Scientist: The target is an archaeal exosome protein.

Target sequence: MPLHNIRWRTVTSGVDEELVFANALEWLCGSGELVEIEHTKSYHGSDLHIVSANLEKRAMARTAVARLGSETLQDIIDGLGRHIDEETKTIHIRLRLGDLLSGKVVLGEPGEYRCLKGQIKLQVYPGDDIYSVAEKLLTTAKARAERQGWPEPPVSAGEEE

Starting binder: SKEEKEKKERKELLRLLAKFLAIIYLARFAISDIEDGTEEEREKAKEYLKKALENMRKFMENDLPRMMELEEKVAKQ

Predicted starting complex, target first:
């Protein structure tokens, strides 16, 4: 499976927003134990609240990619050129917070406010085409999502009727 | 240990507060789009609002008693 990790990150300006993003990440990752909140300063000295989850183990990262769901994975495949950063060998995605809170995974537009940012670090060997590697990864993840019925609804607060 | 138990209780309370705030935030987001959105955005926002209300009902039934218990415990720490 051609990936190293997946990292989720957002920067917020308020304590209530950081908790909201943390809740969304807990659902997306399947565990609140992976969610980290960091308080720091911007270059200009303003308070920054960073909410993140770093899935460094390949098995966990593969599962997290598949949990994005068939429709979202296909949307990434369909616009793959917009998502790949060849220099860093990374797939960049944005997820709309409002949809995450409602139990759905929907891509946000570039620059869209209140998005969760994701980075999928690809394992690309010399001679491999990064677009082929990424497409194979996403296609495999899509097939798994279809078999599992992902994304799943939130377990404790957002269960389907 | 006592210290570990108290830390876990504070973390659990914070997670329940985060869940509560997420429900409120979804409702606020939906109301904003209902008032100021296009017809398509308003229809989507009605779905968000319905989900927020469902989530609030479930939170009140399943999570609120535990959150109240933890608030009392944490206040004594």

All the structures and outcomes here are computed predictions, not experimental measurements.

For the first step, rate the binder substitutions K19Y+L21P+F29S as positive, negative or null for affinity.

Colleague: Strongly negative, by the prediction, so the starting design remains our reference, the best so far. On the binder's first helix, L21 rests against target L19, while K19 and F29 only graze the target. The variant has no reliable binding pose. Proline is a natural suspect because it disrupts helical hydrogen bonding, but its effect isn't isolated here.

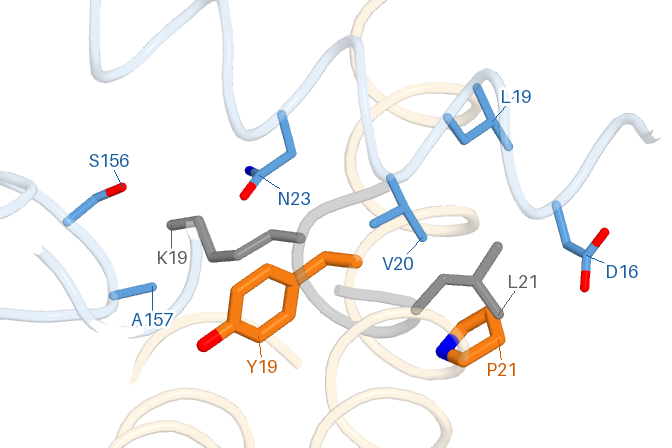
Binder K19Y and L21P, laid onto the reference pose near target L19, V20 and N23, with old side chains gray, new ones orange and target residues blue. These views use one predicted model apiece and draw its polar contacts as dashes; some don't hold up in repeat predictions, and the text doesn't count them.

Scientist: Should I prioritize L21W when choosing which binders to make?

Colleague: No, deprioritize it; predicted binding falls. Tryptophan is still hydrophobic, but its rigid double ring may be too bulky for the spot where leucine meets target L19. That is an inference, since the variant's own contacts are uncertain.

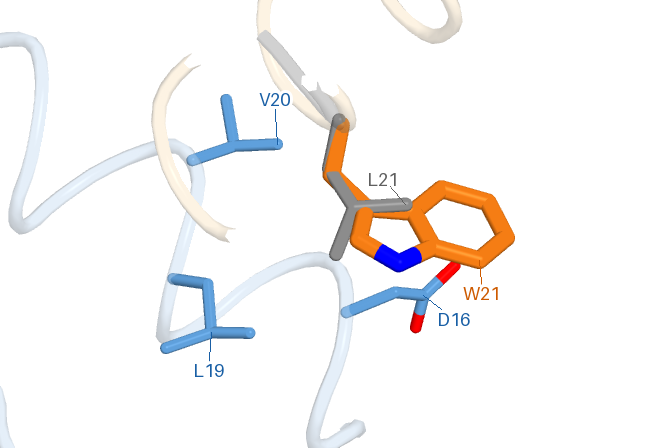
Binder L21W beside target D16, L19 and V20.

Scientist: Does A18R+Y48F+N55Q outperform the reference at binding?

Colleague: No, it is predicted to underperform, and its placement is unclear. In the reference, Y48 on the binder's second helix lies against target G98 and D99 and hydrogen-bonds to D99. Phenylalanine lacks the hydroxyl for that bond. Arginine also replaces a small alanine facing target L19, so there is more than one plausible cause.

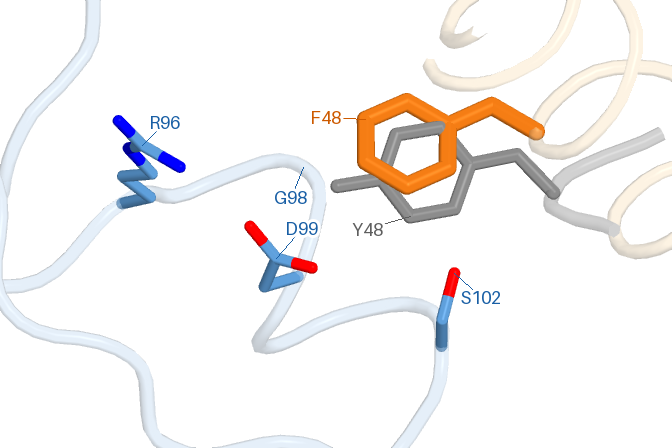
Binder Y48F with target R96, G98, D99 and S102.

Scientist: Does A18D+F29Y+E54R help or hurt?

Colleague: It hurts badly in the prediction, leaving no dependable pose. Aspartate at binder position 18 would put a charge against the hydrophobic target L19, which is usually costly. Binder F29 only brushes target R114 and binder E54 has no stable contact, though either change could contribute.

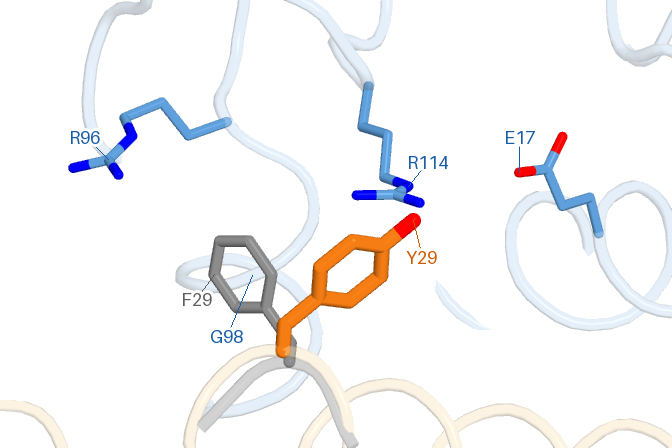
Binder F29Y, laid onto the reference pose near target E17, R96, G98 and R114.

Scientist: Tell me whether L26H+E54D+N55L gains or loses affinity for the target.

Colleague: It loses predicted affinity. Binder L26 sits against target G98 and L101, and binder N55 lightly touches that same leucine. Glycine and leucine offer a largely nonpolar surface, which the more polar histidine may suit less well, but there is no trustworthy pose to confirm this.

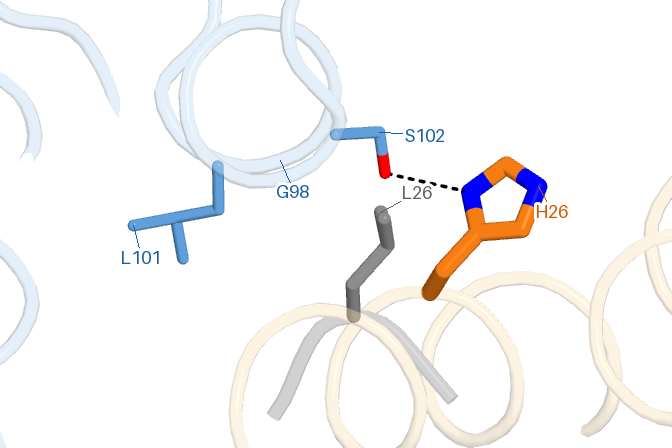
Binder L26H beside target G98, L101 and S102.

Scientist: How would you rate L21S+L26K+N55D for affinity?

Colleague: Very negative, according to the model. The binder leucines that meet target L19 and L101 become a small polar serine and a charged lysine. The new contacts can't be established, but giving up two hydrophobic side chains at once is a plausible explanation.

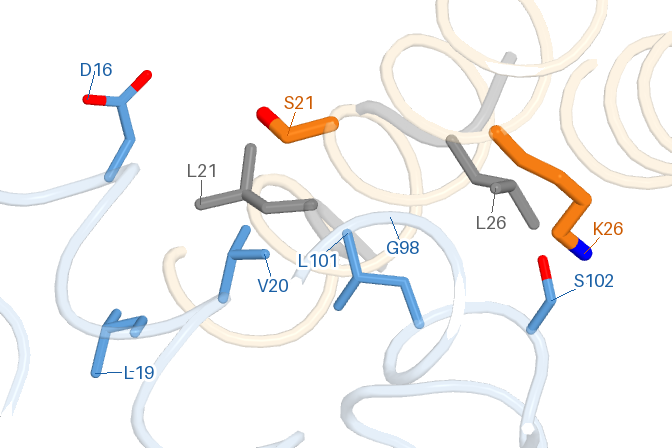
Binder L26K and L21S with target L19, V20, G98 and L101.

Scientist: Does A18K+K50R+N55M deserve priority?

Colleague: No; binding is expected to fall, and the variant isn't placed with any certainty. Of the three original binder residues, only A18 makes a substantial contact, with target L19. A long, charged lysine may fit poorly there, although position 18 again changes in company.

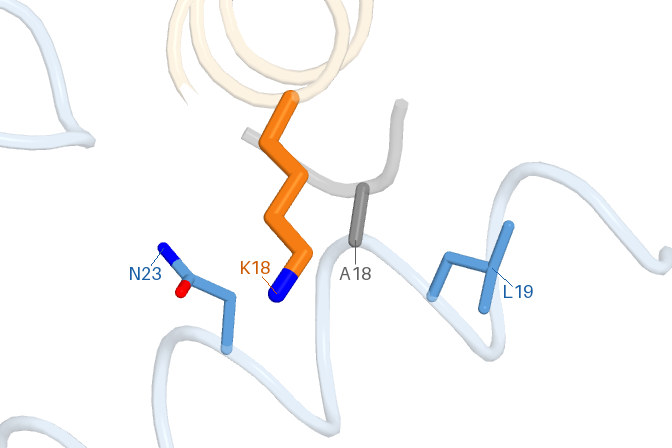
Binder A18K near target L19 and N23.

Scientist: Does L26M+F29H+Y48F bind better than the reference?

Colleague: No, it is predicted to do far worse, with no clear binding arrangement. The hydroxyl that bonds to target D99 is removed again, and the leucine against target G98 and L101 becomes a more flexible methionine. Disturbing two neighboring contacts could explain the loss, and F29H may add to it.

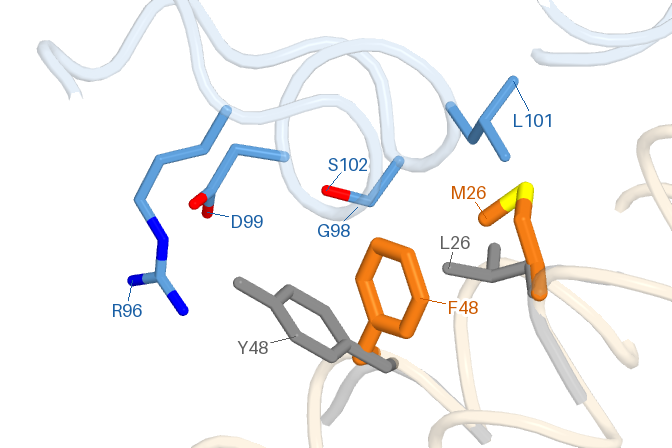
Binder Y48F and L26M, laid onto the reference pose near target G98, D99 and L101.

Scientist: Is D63E a help or a hindrance?

Colleague: A hindrance to predicted binding. D63, on the binder's second helix, has only a glancing contact with target S156, and glutamate keeps the charge while adding one methylene. Even so, the pose becomes uncertain. The contacts don't explain this result.

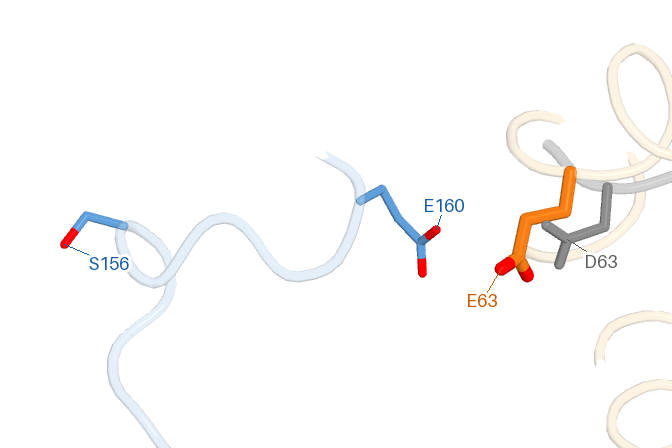
Binder D63E near target S156 and E160.

Scientist: Does the K51A variant gain or lose affinity?

Colleague: It gains predicted affinity and becomes the new reference. On the binder's second helix, alanine rests against target S102 as lysine does, so that contact apparently needs neither length nor charge. Nearby, binder N55 gains a hydrogen bond to the backbone of target L101, while binder Y25 loses its packing against that leucine. Trimming the lysine may let the helix settle more favorably.

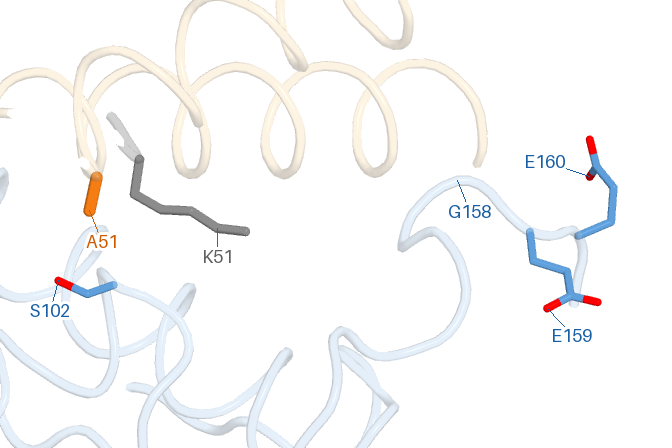
Binder K51A with target S102, G158, E159 and E160.

Scientist: With K51A in place, rate E47Q as positive, negative or null.

Colleague: Null, most likely; the prediction is about the same, so the reference stands. Binder E47 only skims target K104, and glutamine makes no lasting contact. The negative charge here seems to contribute little.

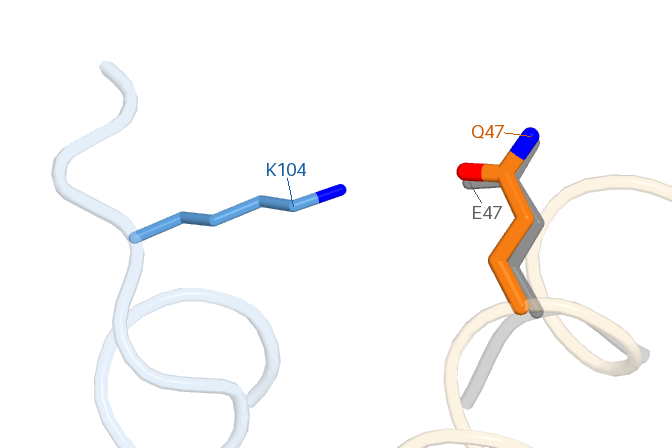
Binder E47Q near target K104.

Scientist: Should Y25E+F29H+K44M be high on my list to make?

Colleague: No; computed binding falls sharply. In the reference, binder Y25 hydrogen-bonds to target E17 and R114 and nestles against target E17, V20 and L97. Binder F29 also leans on target R114, and binder K44 forms a salt bridge with target D99. The variant has no reliable pose. Glutamate is a poor stand-in for an aromatic ring, but all three changes put contacts at risk.

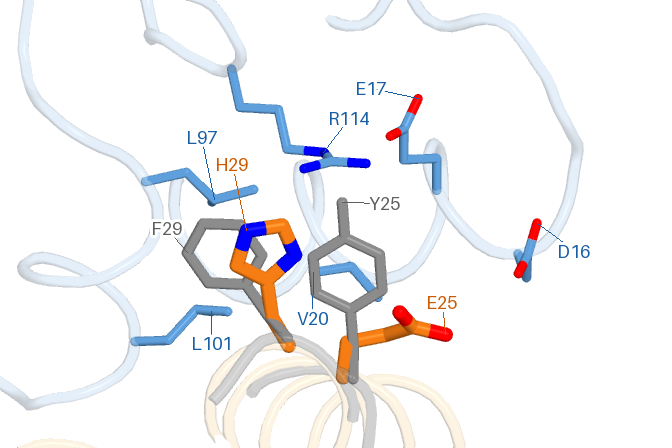
Binder Y25E and F29H, laid onto the reference pose near target E17, V20, L97 and R114.

Scientist: Does Y48Q outperform the reference?

Colleague: No, it underperforms by a wide predicted margin, and here position 48 is isolated. Glutamine can form hydrogen bonds, but it has less reach than tyrosine and no ring to lay across target G98 and D99. Its placement is unresolved, yet the result suggests that a polar group alone isn't enough.

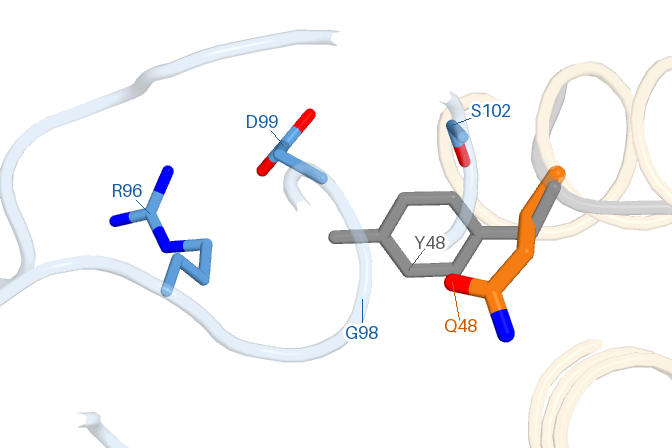
Binder Y48Q, laid onto the reference pose near target R96, G98, D99 and S102.

Scientist: Does A18L+Y25E+L26V help or hurt?

Colleague: It hurts predicted binding greatly, and no convincing pose emerges. Three contacts along the binder's first helix change together: A18 with target L19, Y25 with the patch around target V20 and L97, and L26 with target G98 and L101. Burying glutamate in the tyrosine's place is probably costly, though the blame can't be apportioned.

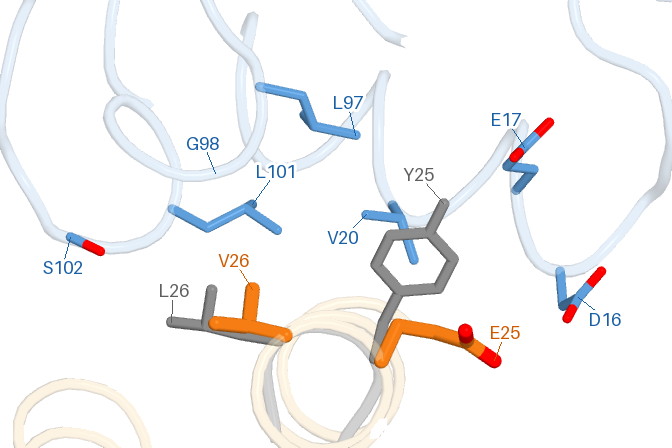
Binder Y25E and L26V, laid onto the reference pose near target V20, L97, G98, L101 and R114.

Scientist: Tell me whether L21V+F29L+E47Q gains or loses affinity.

Colleague: It gains in the prediction, and all three substitutions join K51A in the reference. Binder position 21, by now only lightly touching target L19 and V20, grazes target D16 and V20 as valine. Binder L29 keeps the packing against target R114, and binder Q47 brushes target K104. Elsewhere, binder Y48 adds a hydrogen bond to the backbone of target D99. Since E47Q alone is neutral, the smaller hydrophobic side chains may improve the fit, but neither is tested separately.

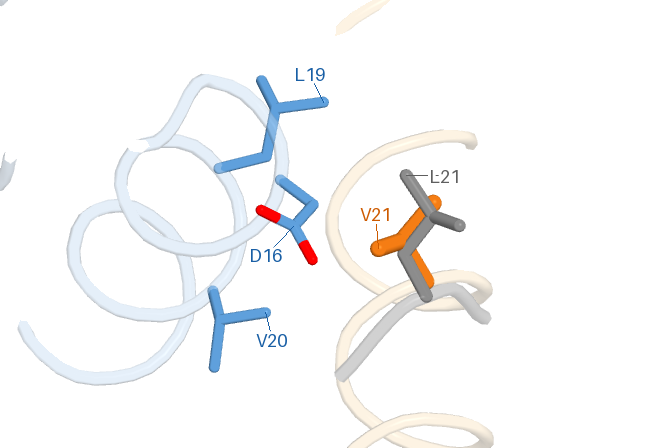
Binder L21V beside target D16, L19 and V20.

Scientist: Is A45G positive, negative or null for affinity?

Colleague: Null, as modelled, so it isn't adopted at this step. Neither alanine nor glycine at this second-helix position contacts the target consistently. Binder Y48 loses its bond to the backbone of target D99, which suggests that this extra bond isn't decisive.

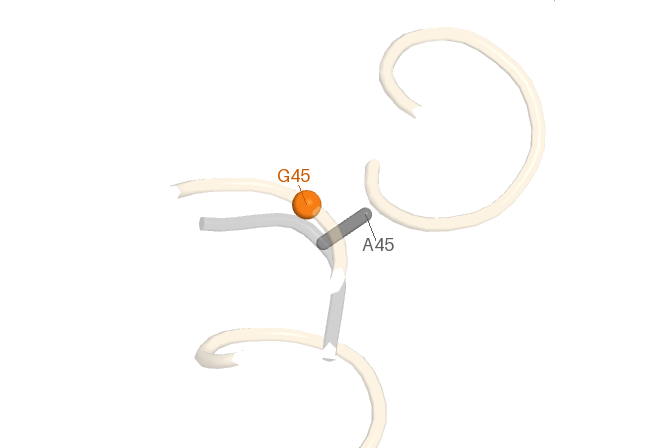
Binder A45G, with no target residue close enough to be drawn.

Scientist: Should I prioritize D33N+K44E+A45G?

Colleague: Yes; predicted binding rises, and all three enter the reference. Binder position 44 sits near two opposite charges, target R96 and D99. Lysine pairs with the aspartate but lies close to the arginine, whereas glutamate pairs with the arginine and lies close to the aspartate. That trade may be favorable, but D33N could also matter, even though binder positions 33 and 45 make no steady contact before or after. Meanwhile, binder Y25 regains its packing against target L101 and loses both its bond and its packing with target E17.

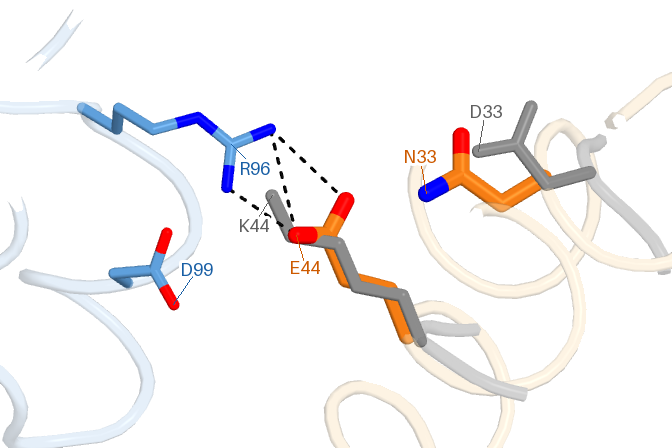
Binder K44E and D33N, with target R96 and D99.

Scientist: Does Y25V outperform this reference?

Colleague: No, its predicted binding is far weaker. The binder's tyrosine spans target V20, L97 and L101 and hydrogen-bonds to target R114, while valine keeps only the V20 contact. Being hydrophobic is apparently insufficient: the site seems to need the ring's reach, and perhaps its polar tip.

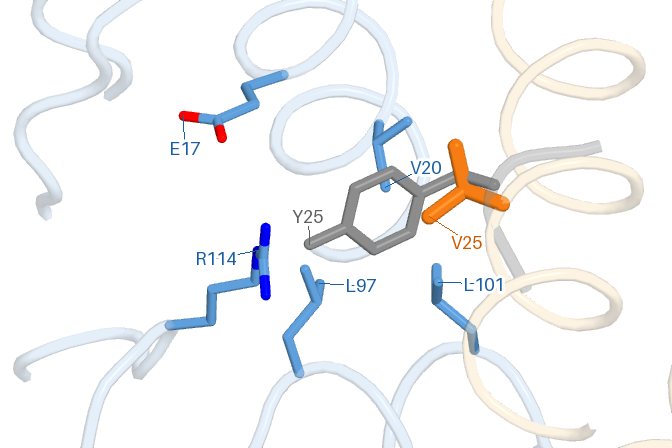
Binder Y25V among target E17, V20, L97, L101 and R114.

Scientist: Does L29P help or hurt?

Colleague: It hurts severely in the model, so the reference is unchanged. Binder L29 now just grazes target G98, and proline has no stable contact. So small a loss hardly explains the drop, especially as binder Y25 recovers its bond to target E17. More likely, proline distorts the first helix about a turn from binder Y25 and L26.

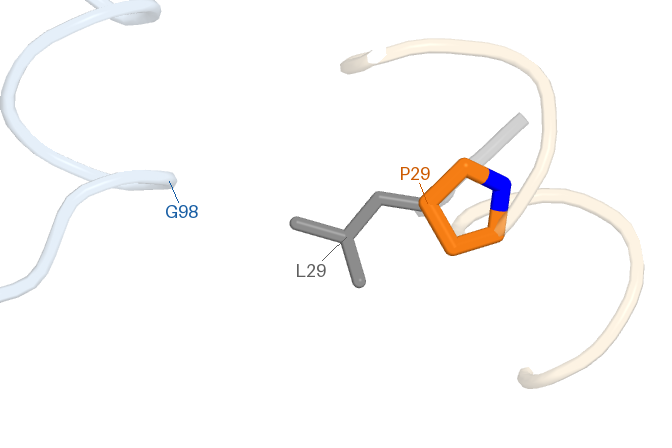
Binder L29P near target G98.

Scientist: Which design is best overall?

Colleague: The one carrying L21V+F29L+D33N+K44E+A45G+E47Q+K51A. It is predicted to be far better than the start, and its interface is modelled with confidence.

Final binder: SKEEKEKKERKELLRLLAKFVAIIYLARLAISNIEDGTEEEREEGKQYLKAALENMRKFMENDLPRMMELEEKVAKQ

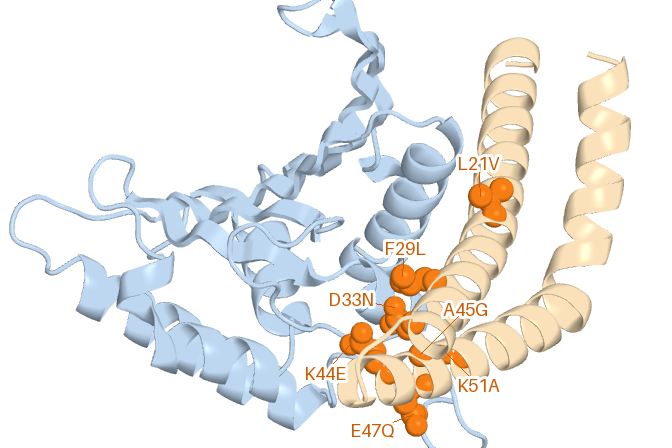
The whole final complex, with the target pale blue, the binder pale orange and the side chains that differ from the start as orange spheres.

Scientist: What does this target want from a binder?

Colleague: The predictions favor a tyrosine on each binder helix. Y25 covers target V20, L97 and L101 and bonds to target R114, while Y48 lies over target G98 and D99 and bonds to that aspartate's side chain and backbone. Around them, compact nonpolar side chains do much of the packing: binder L14 and A18 on target L19, binder A22 on target V20 and N23, and binder L26 on target G98, L101 and S102. Alanine is preferred to lysine at binder position 51, against target S102, the only gain traced to a single substitution. Valine at binder position 21 and leucine at 29 are favored as part of a combination.

Polar contacts complete the modelled interface. Binder R15, R28 and E44 form salt bridges with target E26, D16 and R96, respectively, binder K19 rests on target N23, and binder N55 bonds to the backbone of target L101.

In the binder, the predictions argue against shrinking either tyrosine, putting proline in the first helix, or placing tryptophan at 21 or glutamate at 63. Larger or charged residues at 18 and replacements for L26 or N55 also look unfavorable, though that evidence comes only from combined substitutions.